The starting design is a 63-residue minibinder whose two helices, joined by a short loop, lie against a largely helical surface of the bacterial protein GrpE.

Target sequence: MTEKKTAKTKKQTVKKKQVKKTSKPKATSLKLENEINVLKDKHIRLKAEFENFRKRKNKEISSLLQYDGESIIKEVLPIFDDLNRMVDSAESSNLKNENSLVDGINLLSSKIDRFLESKNIEPFGIEGERLDPQIHDAMLTQKDDKKEDNVILSVFEKGYKYHDKVIRHAKVVVNKK

Starting binder sequence: MTKKEKRQYFINLKKQLRVQKTRAIRMVNQLKSGDKRKKAMKKALKIADVLFVILDPLIFQNS

Folding the sequences together gives this model.
Amino acid sequence: MTEKKTAKTKKQTVKKKQVKKTSKPKATSLKLENEINVLKDKHIRLKAEFENFRKRKNKEISSLLQYDGESIIKEVLPIFDDLNRMVDSAESSNLKNENSLVDGINLLSSKIDRFLESKNIEPFGIEGERLDPQIHDAMLTQKDDKKEDNVILSVFEKGYKYHDKVIRHAKVVVNKK
Amino acid sequence: MTKKEKRQYFINLKKQLRVQKTRAIRMVNQLKSGDKRKKAMKKALKIADVLFVILDPLIFQNS
């Protein structure tokens, strides 16, 4: 005589044409799906617009730098090599390397500044200046009662311009009282 | 160099630059505020950003 407990109910693995949640209205689910589709379409459109803007900007900058692309890269390659050496040195450094690293990176900064100047590329984005939306991107706002409204409090990224043309906006923190 | 070879060369330079930027970011995050290497690597990040500004148009120019 063998009394065995009834076998487990086999769980169905059914690809549901719908997974019904009890008590949830179907109209609400359809509304959420429509909102998701609208946001998805908007995201695709914005991504495409961003890519097109980026391509136009790079093409414009490329024409400014096109005069001799090989000559430009030859001047930049030593700077690129020096940057690589500085990063390598910092990763393996001891106390002696700290002072040499600081001196080397300051020298490298001067080299890149002279290169940009020789190509008529000027940096901008200075603390204390008034925000200009045509050249500055306000990434964050902060409140500092000691300073004027709409002035730059700090600089995330310097902007760069070639004569009158902005290559890159400055990215800044602006004062909003 | 052909246009295609130039493009690949600049892409490889950009790839190398991104690796160095990542290493510098890691060091900035791990080093203490008084460490001179932290300040140097913050400046290295700014230099890398300038090099990206120069490289990107050259890649598109040879696309």

The binder's first helix sets Leu13 and Leu17 against target Phe80, while its Arg23 pairs with target Asp88 and Glu91. The second helix lays Ile47, Val50, Leu51 and Ile54 along a nonpolar stretch of GrpE that includes Val76, Leu83, Ile112 and Phe115. All structures and binding effects described here are computed predictions, not laboratory measurements.

Each variant is made from the current lead, initially the starting design, and compared with it. A mutation is carried forward only if it improves predicted binding.

## Ala40Leu

What happens when Ala40Leu puts a larger nonpolar side chain early in the binder's second helix?

Result: Predicted binding is greatly reduced. Alanine touches target Leu101, and leucine also reaches Val102 and Ile105. However, binder Lys36 and Lys43 lose their hydrogen bonds to target Asn99 and Asn106, and binder Ile47 leaves target Ile105. The added bulk probably props this part of the helix away from GrpE.

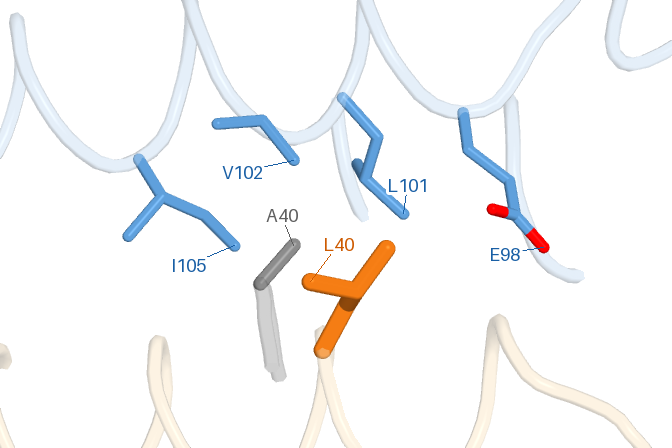
Ala40Leu is shown near target Leu101, Val102 and Ile105, with the old side chain gray, the new one orange and target residues blue. In every panel, a dashed line is a polar contact in that particular model; only those that persist from model to model count as bonds in the text.

## Ile54Ser

How does the binder respond to Ile54Ser, which places a small, polar residue farther along that helix?

Result: The mutation sharply reduces predicted binding. Isoleucine rests against target Val76 and Phe115, whereas the serine variant cannot be placed reliably on GrpE. A likely reason is that serine removes nonpolar surface and brings a hydroxyl to side chains that cannot satisfy it.

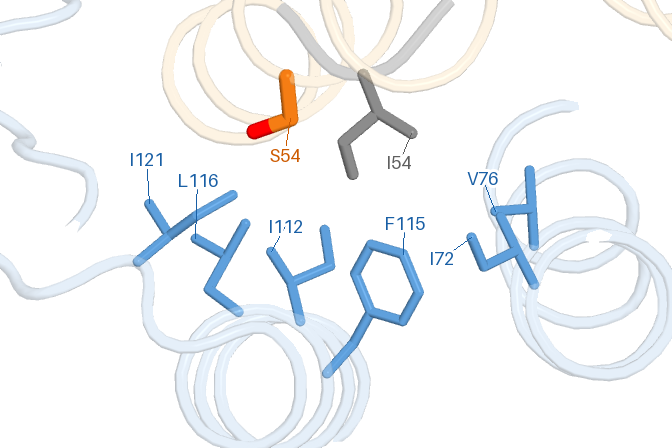
Ile54Ser is shown with target Ile72, Val76, Ile112 and Phe115.

## Phe60Tyr

Does it matter if Phe60Tyr adds a hydroxyl to the ring near the binder's C-terminus?

Result: Predicted binding is essentially unchanged. Phenylalanine meets target Lys55 and Asn58, and tyrosine retains only Asn58. Elsewhere, binder Leu58 gains contact with target Tyr67, while the backbone hydrogen bond from binder Pro57 to target Ser62 disappears. These shifts may cancel or simply count for little, and Phe60 stays.

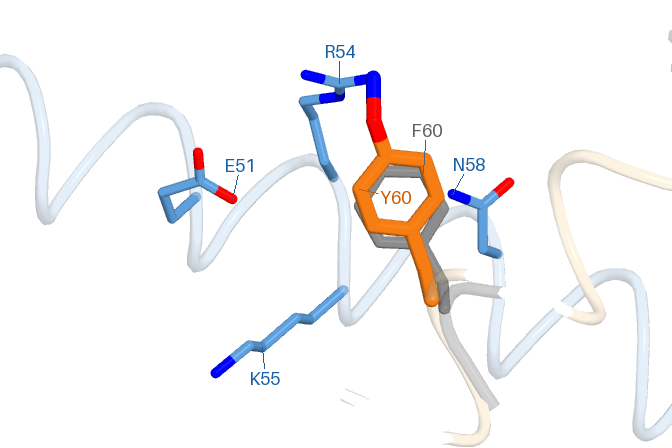
Phe60Tyr appears beside target Glu51, Arg54, Lys55 and Asn58.

## Ile54Lys

What does Ile54Lys do, with its long, flexible and positively charged side chain?

Result: Predicted binding is reduced by a wide margin. No dependable bound arrangement replaces the one in which isoleucine meets target Val76 and Phe115. Lysine has plenty of carbon, but burying its charge is costly. Together with serine, it suggests that this site needs a nonpolar occupant.

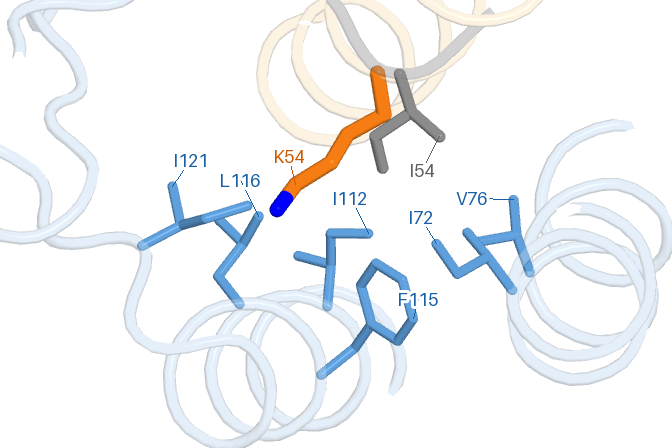
Ile54Lys is overlaid on the earlier design's pose, near target Val76 and Phe115.

## Arg23Tyr

What follows when Arg23Tyr trades a charge for an aromatic ring in the binder's first helix?

Result: There is a large reduction in predicted binding. Arginine lies against target Val87 and forms salt bridges with Asp88 and Glu91; with tyrosine, the binder's placement becomes uncertain. A ring could cover valine but cannot complement the acidic residues' charge, so the lost pairing is the likely cause.

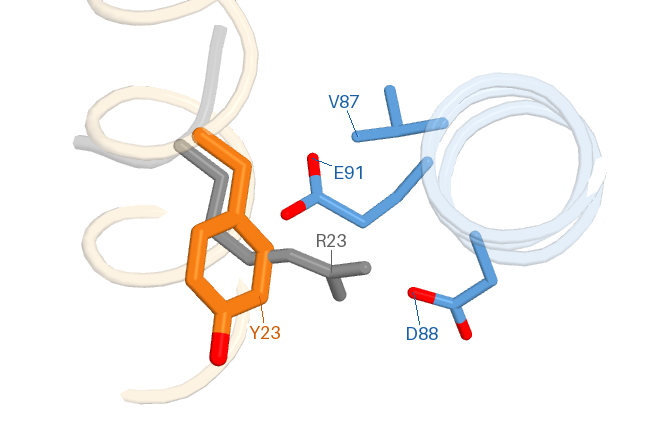
Arg23Tyr is drawn with target Val87, Asp88 and Glu91.

## Met41Tyr

How does the same ring fare in the second helix, introduced by Met41Tyr?

Result: Predicted binding is strongly reduced. Methionine fits against target Val87 and Ala90, but the tyrosine variant yields no trustworthy complex. Methionine can bend to follow a surface, and a broad, rigid ring may be unable to use the same space.

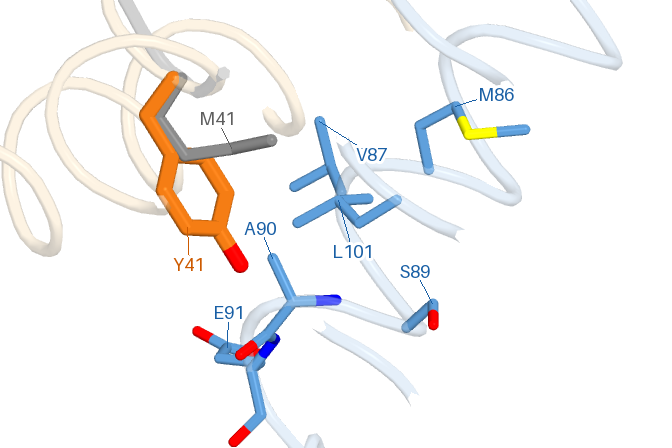
Met41Tyr is laid onto the earlier design's pose, beside target Val87, Ala90 and Leu101.

## Gln20Lys

What is the effect of Gln20Lys, which adds a positive charge about one turn from binder Arg23?

Result: This variant has much reduced predicted binding. Glutamine contacts target Asn84, and with lysine the bound position is unresolved. Target Asp88 is nearby, so an attraction might seem plausible, and the contacts do not explain the size of the loss. An opposite charge in the neighborhood does not guarantee a useful salt bridge.

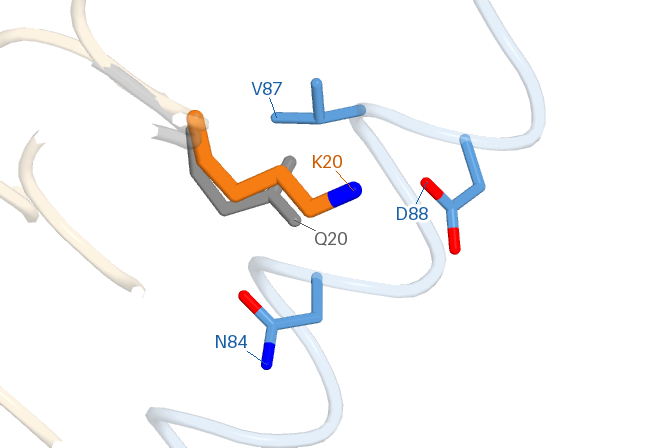
Gln20Lys is superimposed on the earlier design's pose, with target Asn84, Val87 and Asp88.

## Ile54Val

What changes when Ile54Val shortens this branched side chain by one carbon?

Result: Predicted binding is improved, and the variant becomes the current lead. Where isoleucine presses against target Val76 and Phe115, valine only grazes them and Ile72. Binder Asp49 gains a salt bridge with target Arg168, and binder Val53 meets target Tyr160. Meanwhile, binder Leu13 and Pro57 lose contact with target Leu77 and Ser62, respectively.

Unlike serine and lysine, valine keeps the site nonpolar. Its smaller size may let the helix settle toward the target's strands, so that the benefit arises at neighboring positions.

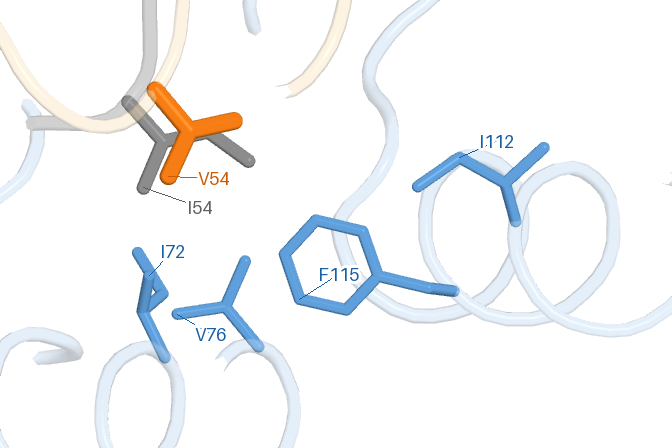
Ile54Val is shown among target Ile72, Val76, Ile112 and Phe115.

## Pro57Met

With Val54 in place, what does Pro57Met do near the end of the second helix?

Result: The mutation improves predicted binding and joins Val54 in the current lead. Proline touches target Ile61 and Leu65. Methionine keeps Leu65 and extends to Ile121, Tyr162 and Ile167, a hydrophobic patch on the target's strands. Binder Leu58 also gains contact with target Ile72, and binder Gln61 with target Leu65.

Reaching that patch plausibly explains the gain. Replacing proline also restores a backbone NH that can support the helix, and this variant alone cannot separate the two effects.

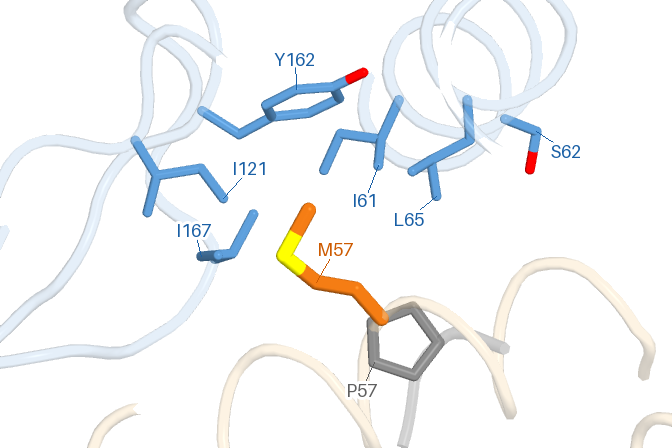
Pro57Met appears with target Ile61, Leu65, Ile121, Tyr162 and Ile167.

## Asp35Glu

Does lengthening an acidic side chain in the binder's loop, through Asp35Glu, make a difference?

Result: Predicted binding stays about the same. Aspartate sits near the like charge of target Glu98, while glutamate has no consistent partner. Binder Arg23 and Arg37 gain contacts with target Asp88 and Ala90, respectively, but binder Val53 loses target Ile167. Any repulsion relieved appears minor, and Asp35 remains.

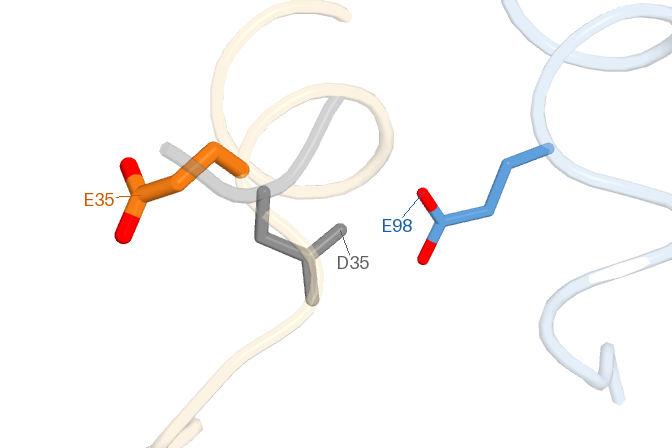
Asp35Glu is drawn alongside target Glu98.

## Met57Ala

How does Met57Ala, which installs a small residue well suited to helices, compare with the current lead?

Result: Predicted binding is greatly reduced, so Met57 stays. Alanine touches target Ile61 and makes a backbone hydrogen bond to Ser62, but gives up Leu65, Ile121, Tyr162 and Ile167. The salt bridge from binder Asp49 to target Arg168 also goes. Since alanine has a backbone NH too, methionine's value seems to lie mainly in its long nonpolar side chain.

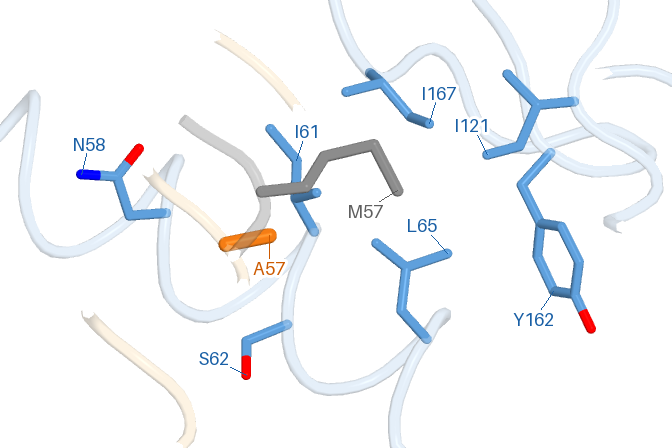
Met57Ala is shown near target Ile61, Ser62, Leu65, Ile121, Tyr162 and Ile167.

## Arg26Glu

What happens when Arg26Glu reverses a charge on the first helix?

Result: The reversal leaves predicted binding effectively unchanged, and it is not kept. Arginine forms a salt bridge with target Glu91, whereas glutamate makes no lasting contact. This bridge seems dispensable, perhaps because binder Arg23 already engages Glu91 and the new glutamate can turn toward water.

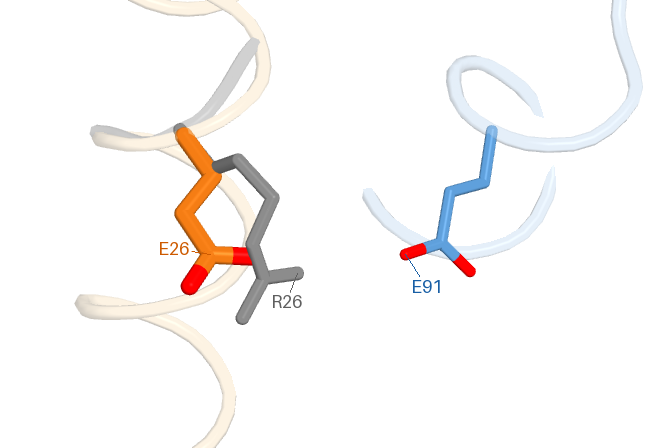
Arg26Glu appears next to target Glu91.

## Leu51Gly

What comes of Leu51Gly, which removes a side chain from the middle of the second helix?

Result: Predicted binding is severely reduced. Leucine nestles among target Ile79, Phe80, Leu83 and Ile112, and without it no convincing bound structure emerges. Glycine probably leaves a hole at the center of the hydrophobic interface, and its flexibility may also weaken the helix.

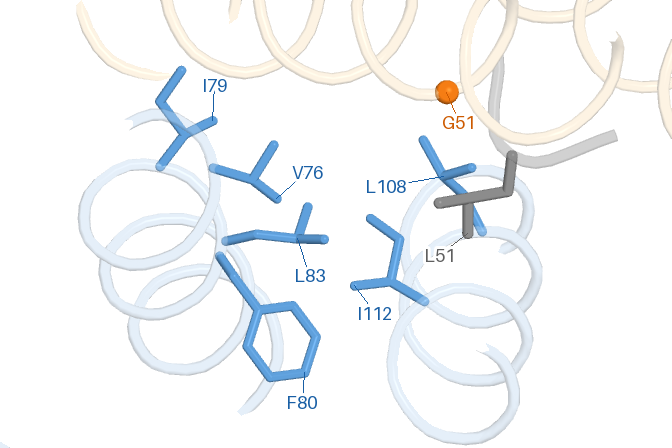
Leu51Gly is drawn among target Ile79, Phe80, Leu83 and Ile112.

## Met41Val

How does a short, branched side chain behave at binder position 41, as in Met41Val?

Result: Predicted binding is reduced. In the current lead, methionine spans target Val87, Ala90 and Leu101, while valine only brushes Ala90. Contact with target Val102 also passes from binder Lys36 to Ala40. With valine apparently too short and tyrosine too bulky, the site seems to favor a slender side chain with reach.

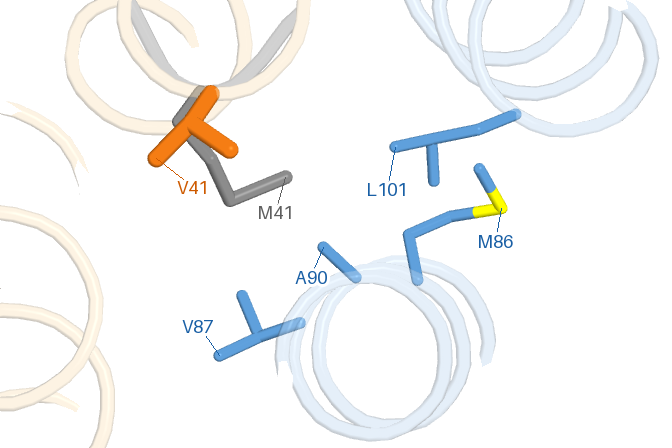
Met41Val is shown with target Met86, Val87, Ala90 and Leu101.

## Lys36Met

What if Lys36Met removes a charge at the start of the second helix while keeping a similar shape?

Result: Predicted binding is about level, and Lys36 is retained. Both side chains lie against target Glu98 and Val102, but methionine lacks the hydrogen bond to Asn99. Binder Arg37 gains a salt bridge with target Glu98, which may compensate. Losing the Asn99 bond is therefore unlikely to explain the Ala40Leu outcome by itself.

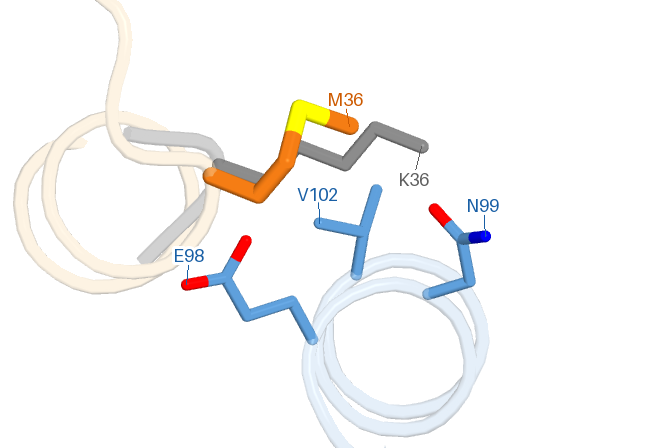
Lys36Met appears beside target Glu98, Asn99 and Val102.

## Arg37His

Next door, what does Arg37His do by substituting a compact, mostly neutral ring?

Result: No clear change in predicted binding follows, so Arg37 stays. Arginine contacts target Glu98 and Leu101; histidine keeps Glu98 and hydrogen-bonds to its backbone. Binder Gln20 gains hydrogen bonds to target Asn84 and Asp88, while binder Ala40 and Met41 lose target Leu101 and Val87, respectively. Polar gains may offset nonpolar losses.

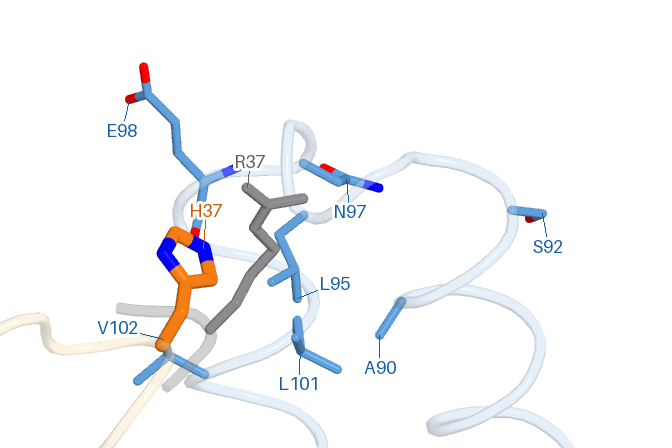
Arg37His is drawn near target Ala90, Glu98 and Leu101.

## Phe60Lys

How does Phe60Lys fare, exchanging an aromatic ring for a charged chain?

Result: Predicted binding is practically unchanged, and the mutation is not adopted. Phenylalanine rests on target Asn58 and Ile61, whereas lysine makes only glancing contact with Asn58 and Ser62. Since tyrosine is tolerated too, this edge position probably contributes little.

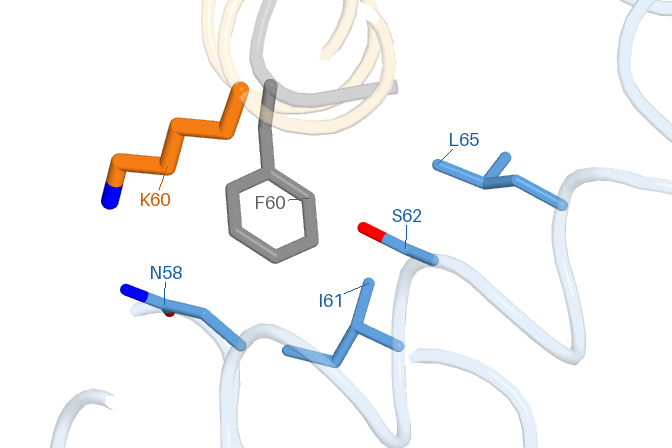
Phe60Lys is shown beside target Asn58, Ile61, Ser62 and Leu65.

## What GrpE asks of a binder

The best design is Ile54Val/Pro57Met, whose predicted binding is greatly improved over the start and whose interface is modelled with confidence.

Final binder sequence: MTKKEKRQYFINLKKQLRVQKTRAIRMVNQLKSGDKRKKAMKKALKIADVLFVVLDMLIFQNS

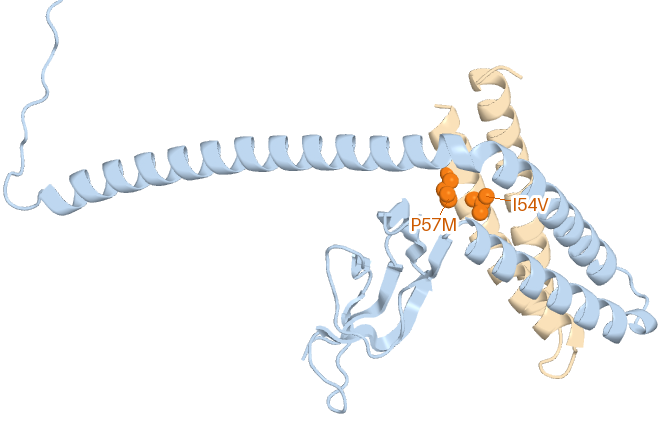
The whole final complex shows the target in pale blue and the binder in pale orange, with the side chains changed by Ile54Val/Pro57Met as orange spheres.

The predictions favor a nonpolar face on the binder's second helix, with each side chain sized to its site. Leu51 fills the center around target Phe80 and Ile112. Position 54 suits a compact hydrophobic residue, with valine ahead of isoleucine. Position 57 benefits from methionine's reach toward target Ile121, Tyr162 and Ile167, position 41 suits flexible methionine, and position 40 does better with alanine than with leucine.

On the first helix, the predictions favor keeping Gln20 beside target Asn84 and Arg23 opposite target Asp88 and Glu91. Binder positions 26, 35, 36, 37 and 60 tolerate the substitutions tried, so a salt bridge or hydrogen bond in a model does not by itself mark a residue as essential.

The changes to avoid are polar or charged residues at 54, added bulk at 40, a ring at 23 or 41, lysine at 20, and shortened side chains at 41, 51 or 57.